# Changing a minibinder against 2-amino-4-hydroxy-6-hydroxymethyldihydropteridine pyrophosphokinase

The target was 2-amino-4-hydroxy-6-hydroxymethyldihydropteridine pyrophosphokinase from Hyphomicrobiales.

Target sequence: MRVGFGLGSNLGDKPANIREALRLIEACGLARLDRVSRIYRTPPWGDLDQGDFANACAIGDTALAPYELLAAVKKIEADMGRAPTRRWGPRLIDVDILFLGDHAIDDPELTLPHKELFRRGFVLAPLAEIAPELELDGISMRAALAGADASGVRPWSDE

Starting binder: RRLRMYTMTMEYDDYEAVFQIMVPPGPVAFILLQVYDLETGYQVYSDLNSYEVKNEEDLLEAYEKEKERFRRWVEENR

The two are predicted to dock like this:
Amino acid sequence: MRVGFGLGSNLGDKPANIREALRLIEACGLARLDRVSRIYRTPPWGDLDQGDFANACAIGDTALAPYELLAAVKKIEADMGRAPTRRWGPRLIDVDILFLGDHAIDDPELTLPHKELFRRGFVLAPLAEIAPELELDGISMRAALAGADASGVRPWSDE
Amino acid sequence: RRLRMYTMTMEYDDYEAVFQIMVPPGPVAFILLQVYDLETGYQVYSDLNSYEVKNEEDLLEAYEKEKERFRRWVEENR
């Protein structure tokens, strides 16, 4: 079943955190990834002390059911926050499930397709890079990006 | 009918467990155990298990098993 992931990091070595999460997604059996976007940066909004955010998307195939996949994603987030993190402190990585086949789920903790996907330029830009013709809710990722505010979203490279 | 989630905590010796209990629709629940060293504040262990649960009694038993698993981990690591 086709699955899409959104990855974000705003602490530590942000590109390295994203690459490690991608490695764990495959190593822990969540999915076999066949499309991985570049890493993008987004400037912070409203908070002068925060650095740029790093974001990427990946697509592949999973054998996990939606809530199995959610549980496995939460374990990856926990494992990456294992050392040296404080209890209840900020995580090094966020992993979002963007879509899973044709599943339509509307739970507070799991919305498929992801509830904020169409409002987030930092998700749409990498997703349209790797799958411009992918349709979610009848809208291609190319068209969704064109209609979204992605100002300030840039590839991480060349800093 | 919807995913239910609970967070439970427990202290044993110099450690604290945080249990994230995920109960989706259907017969399987998931419990993520995270263990913290109370002296340093660092997470030192995590593990995810699944349980067949058909009712609240099964869920309570799964949580009891996870609490016992935490106690055993502490005893092996003190």

All structures and shifts in binding described here were computed, and none was checked by measurement.

## P24I and S46D

For the mutant with P24I and S46D, we expected weaker binding than for the parent, the starting design. Binder S46, on the fourth strand, had hydrogen-bonded to target D79. Aspartate formed a salt bridge with target K75 but brought its negative charge close to D79, a possible source of repulsion. Binder I24 still packed against target Y67, although neighboring P25 no longer did. Neither change was kept.

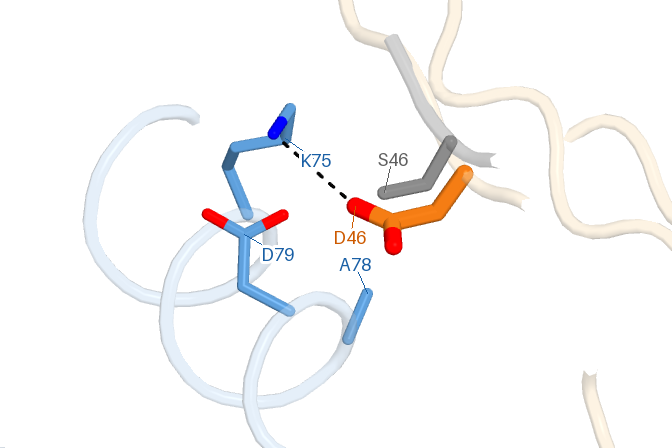
Binder change S46D beside target K75, A78 and D79, with the old side chain gray, the new one orange and target residues blue. Here and below, any dashes link polar atoms that lie close in one sampled model; the description keeps to bonds found in a majority of the models.

## Q34D and Q43R

Given Q34D and Q43R, the mutant was expected to fall far short of the parent in binding. Binder Q34, on the third strand, had rested against target A78, which the shorter aspartate only grazed. In a binder loop, R43 preserved the glutamine's hydrogen bond to the A78 backbone, but binder S46 lost its bond to target D79. Either change could have unsettled this patch, and both were dropped.

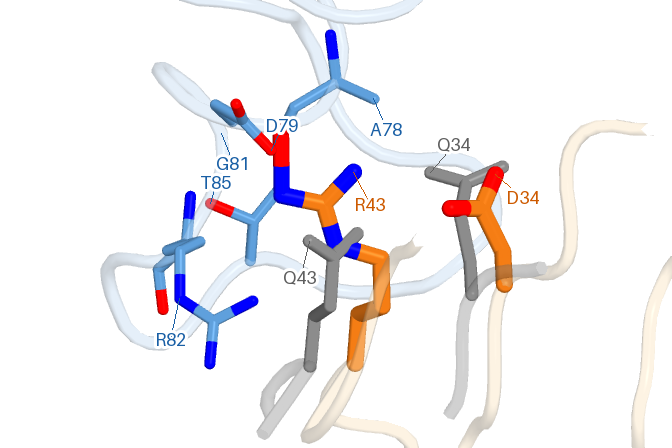
Q43R and Q34D near target A78, D79 and R82.

## M5Y and P25E

Per the model, M5Y with P25E probably lowered affinity sharply. Binder M5, on the first strand, had packed against target E109, and loop residue P25 against target Y67. The stiffer tyrosine only brushed target K74 and E109, while E25 found no lasting partner. Poorer packing at both places plausibly explained the result, and the parent stayed.

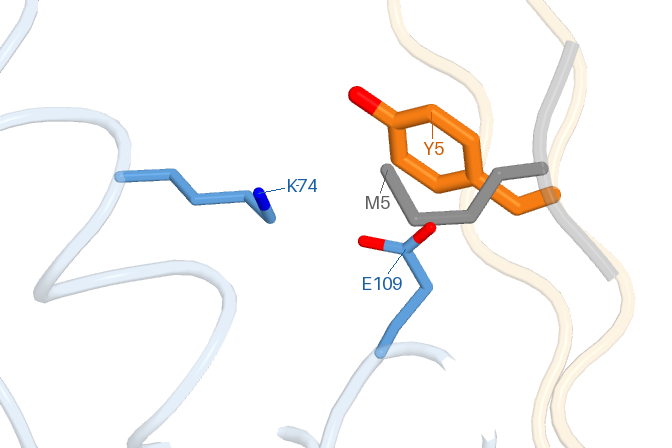
M5Y with target K74 and E109.

## F30Y

For the F30Y mutant, predicted binding was on par with the parent's. Both rings, projecting from the binder's third strand, lay against target E68 and A71. The added hydroxyl appeared to be tolerated without finding a hydrogen-bond partner on the target. The parent kept its phenylalanine.

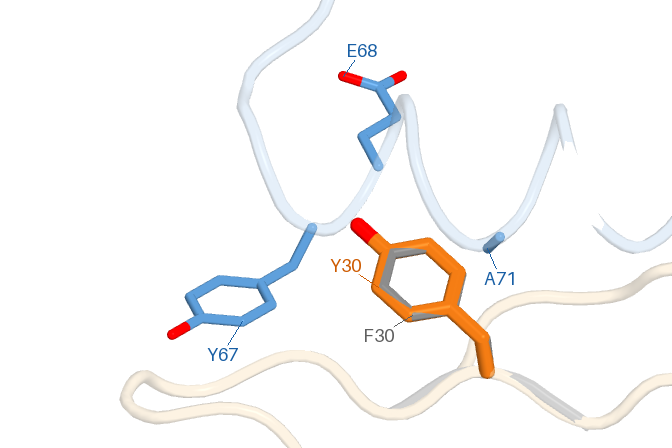
F30Y with target Y67, E68 and A71.

## M22E and V44N

Given M22E and V44N, the mutant was expected to bind far more weakly than the parent. Binder M22, on the second strand, had packed against target A71 and K74, while V44 had only skimmed target R82. The mutant could not be placed reliably on the target, so its contacts were unknown. Burying a charge against A71 might have been costly, and asparagine suits a strand less well than valine. Both changes were discarded.

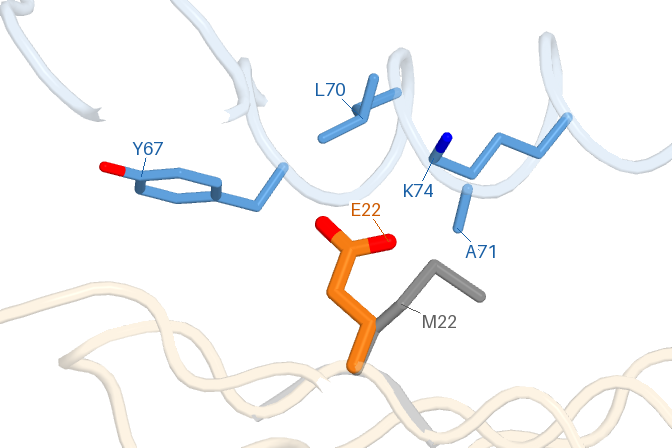
M22E, laid onto the parent's pose, near target Y67, L70, A71 and K74.

## R4E and M10L

Per the model, R4E with M10L probably boosted affinity. Both positions lay on the binder's first strand, and neither touched the target consistently before or after. Elsewhere, binder F30 gained packing against target Y67. An indirect effect on the sheet or its charge was possible, but the contacts gave no clear explanation. This mutant became the parent.

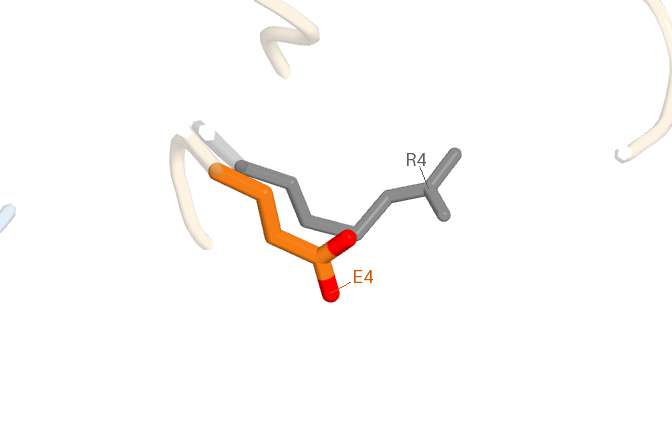
R4E, with no target residue close enough to be drawn.

## E16D and Q43K

For the mutant with E16D and Q43K, we expected much weaker binding than the parent's. Binder E16, on the second strand, had both packed against target R87 and formed a salt bridge with it. Aspartate, one carbon shorter, retained only the bridge. In this parent, binder Q43 had hydrogen-bonded to target D79 and leaned on R82; lysine gave up both for a bond to the target's A78 backbone. Preserving a charge apparently did not guarantee a fit, and the pair was rejected.

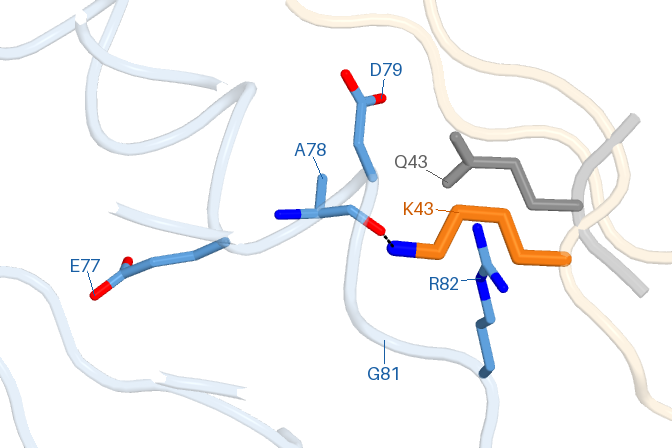
Q43K near target A78, D79 and R82.

## E16I and L48D

Given E16I and L48D, predicted binding fell far below the parent's, and no dependable bound arrangement emerged. Isoleucine could not replace binder E16's salt bridge to target R87. Binder L48, on the fourth strand, had packed against target A71 and K75, where aspartate would offer charge in place of a broad nonpolar surface. Either loss could have mattered, and the parent was retained.

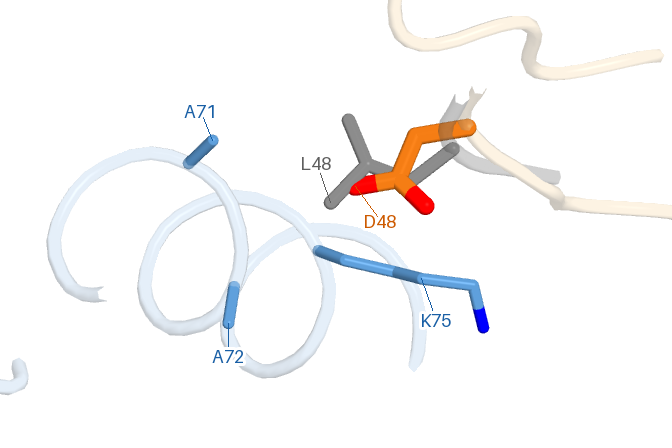
L48D, laid onto the parent's pose, near target A71, A72 and K75.

## S46R

Per the model, S46R probably reduced affinity greatly. The parent's serine had hydrogen-bonded to target K75 and D79. Arginine looked well connected, with a salt bridge to D79, packing against A78 and D79, and a hydrogen bond to the A78 backbone. However, it lost the bond to K75 and brought bulk and positive charge near that lysine. Together with the earlier aspartate mutant, this suggested that the site suited a small, neutral hydroxyl. Serine stayed.

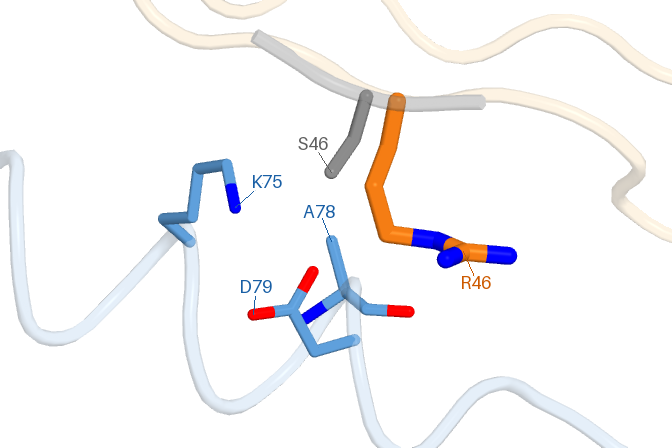
S46R with target K75, A78 and D79.

## P24A and F30Y

For the mutant with P24A and F30Y, we expected stronger binding than the parent's. Alanine, on the binder's second strand, packed against target Y67 as proline had, and Y30 kept the phenylalanine's contacts with target Y67, E68 and A71. Binder L3 lost its packing against target D107, so added contacts did not explain the gain. F30Y alone had been about neutral in an earlier parent, hinting that replacing proline helped the strand, but P24A was never tried alone. Both changes were carried forward.

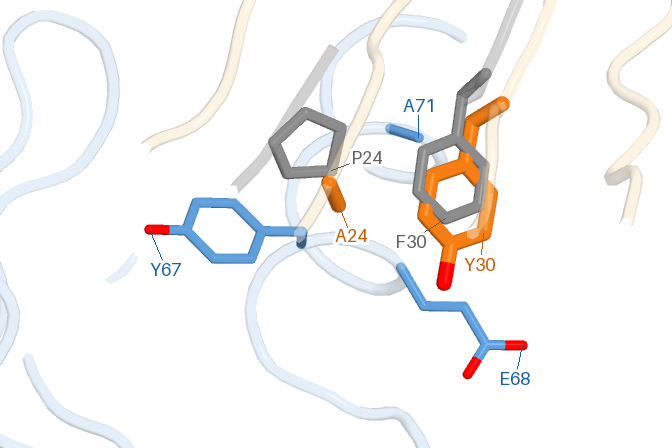
F30Y and P24A with target Y67, E68 and A71.

## M5D and T40I

Given M5D and T40I, the mutant was expected to fall short of the parent in binding. Binder M5 had packed against target K74 and E109. Aspartate lost K74 and set a like charge beside E109, which probably hurt. In a binder loop, I40 lost the threonine's faint contact with target P84. Binder L3 also came away from E109, and E16 lost a salt bridge to target R86. Neither change was adopted.

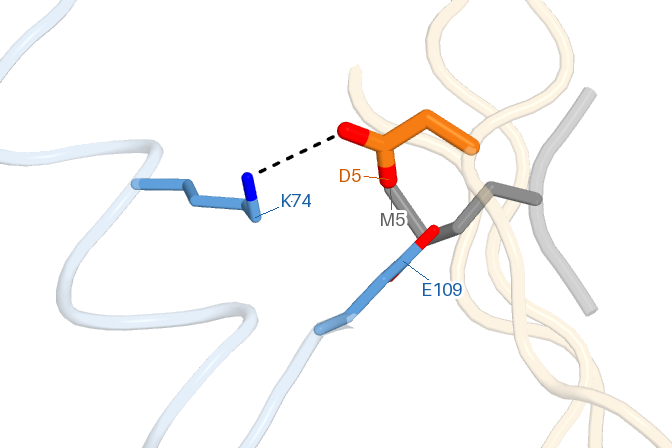
M5D with target K74 and E109.

## Y36F

Per the model, Y36F probably raised affinity. On the binder's third strand, tyrosine had packed against target R86 in this parent, whereas phenylalanine packed against R87. An aromatic ring can lie along an arginine side chain, and removing the hydroxyl may have made that contact less costly to bury. The switch of partner was not a sufficient explanation, since Y36 had also touched R87 in the starting design. This mutant became the parent.

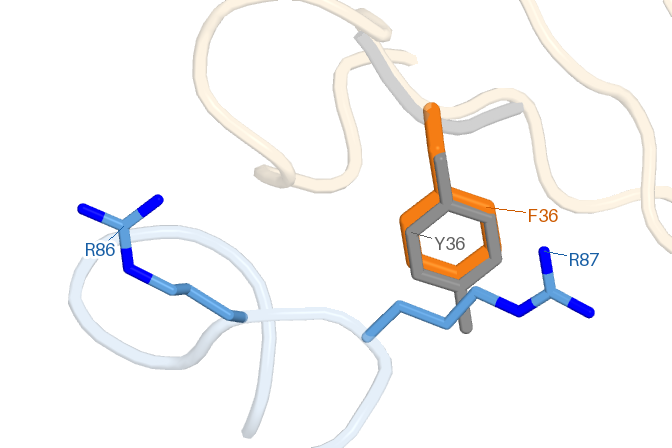
Y36F with target R86 and R87.

## F36Y and Q43A

For the mutant with F36Y and Q43A, predicted binding was far weaker than the parent's. The restored tyrosine still packed against target R87, but alanine could not make binder Q43's hydrogen bond to target D79. Binder S46 also lost its bond to target K75, and V18 its packing against R87. Undoing Y36F probably accounted for part of the drop, and the disrupted hydrogen bonds may have added to it. The parent was kept.

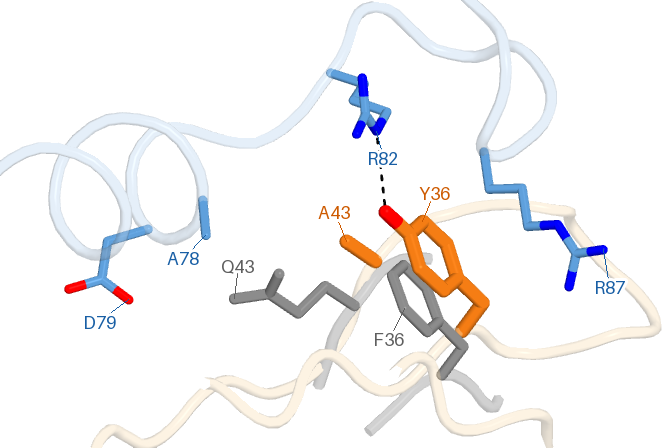
F36Y and Q43A with target A78, D79, R82 and R87.

## A24G and Y30R

Given A24G and Y30R, the mutant was expected to trail the parent in binding by a wide margin. Glycine removed the binder's methyl group that had met target Y67, and may have loosened the strand. Arginine still reached target Y67, E68 and A71, but formed no salt bridge with E68 and probably covered the patch less well than a ring. Both changes were set aside.

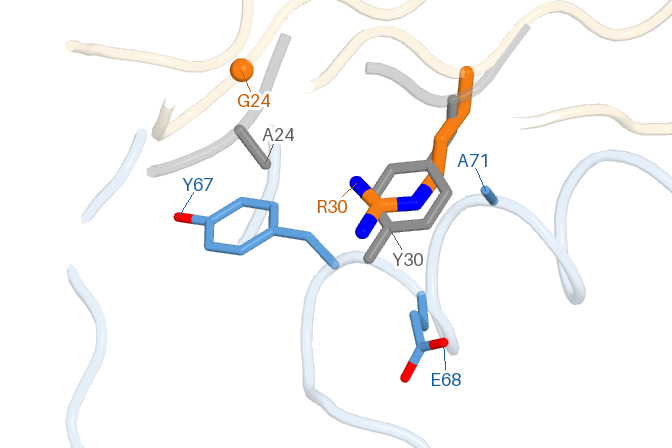
Y30R and A24G with target Y67, E68 and A71.

## L3E and P25L

Per the model, L3E with P25L probably lowered affinity substantially. Binder loop residue L3 had packed against target Y67 and E109. Glutamate kept only Y67 and sat near the like charge of target D107, against which binder R2 no longer packed. Leucine at binder position 25, though hydrophobic, did not maintain the proline's contact with Y67. The parent remained unchanged.

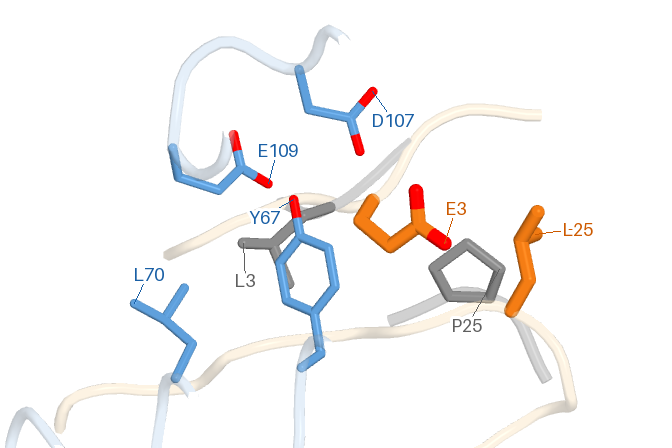
L3E and P25L with target Y67, L70, D107 and E109.

## F36Q and Y42W

For the mutant with F36Q and Y42W, we expected weaker binding than the parent's. Binder Q36 traded the ring's packing on target R87 for packing on W88 and a hydrogen bond to its backbone. Binder W42 settled against target P84, which tyrosine had only grazed, and binder E11 gained a salt bridge to R87. However, binder Q43 lost its bond to target D79, and S46 its bond to K75. The new loop contacts apparently did not make up for the losses, and the pair was dropped.

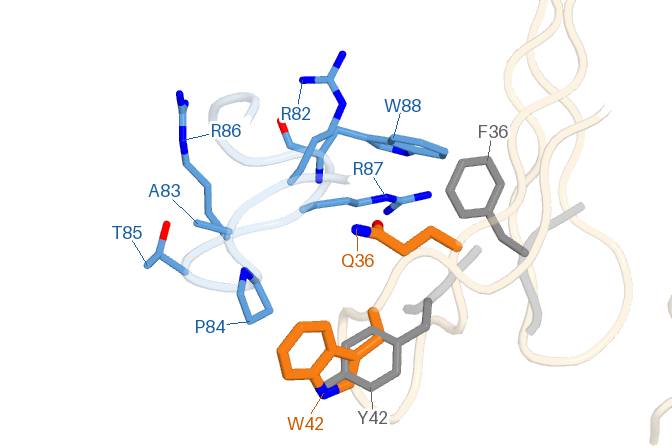
F36Q and Y42W beside the target stretch from R82 to W88.

## L3E

Given L3E alone, the mutant was expected to bind less well than the parent. Glutamate again kept target Y67, lost E109 and approached D107, while binder R2 lost its packing on D107. This supported the inference that a negative charge was unwelcome here. The drop was smaller than with L3E and P25L together, suggesting that replacing P25 had carried its own cost. Leucine was retained.

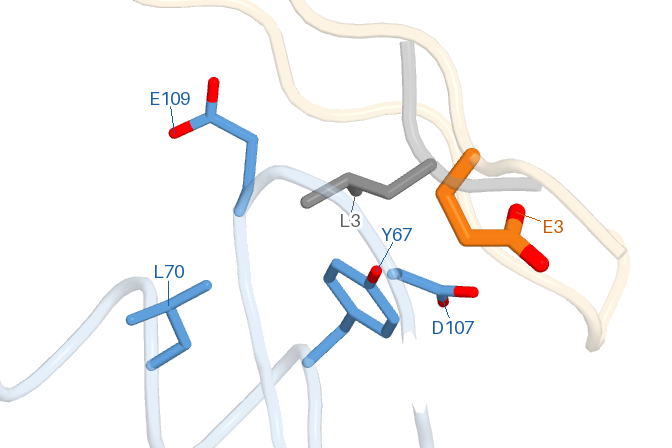
L3E with target Y67, L70, D107 and E109.

## The resulting design

The best design carried R4E, M10L, P24A, F30Y and Y36F, and was predicted to bind far more strongly than the starting binder.

Final binder: RRLEMYTMTLEYDDYEAVFQIMVAPGPVAYILLQVFDLETGYQVYSDLNSYEVKNEEDLLEAYEKEKERFRRWVEENR

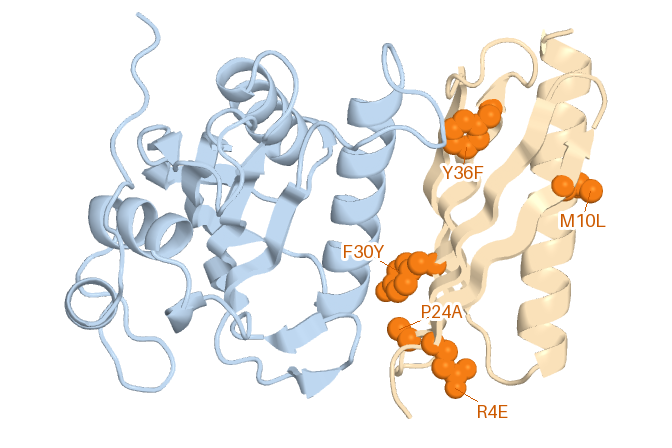
The whole final complex, with the target pale blue, the binder pale orange and side chains that differ from the start as orange spheres.

## What this target wanted from a binder

Along the target helix from Y67 to D79, the predictions favored largely nonpolar packing: a small alanine at binder position 24, proline at 25, an aromatic ring at 30, and hydrophobic M22, L32 and L48. Toward A78 and D79, they favored neutral polar side chains, namely binder Q34, Q43 and S46. Several of these preferences rested on paired changes and remained tentative, and L32 was never varied.

At one edge, the favored design set binder R2 against target D107 in a salt bridge, with nonpolar L3 and M5 against target E109. At the other, target R87 was met by binder E16's negative charge and by packing from V18 and F36, where phenylalanine was preferred to tyrosine.

The predictions argued against acidic residues near target D79, D107 or E109, charges in the packing around A71, glycine at binder position 24, and arginine at 46. A new salt bridge did not ensure better predicted binding. The changes that were carried forward either were small ones that preserved existing packing or lay away from the interface.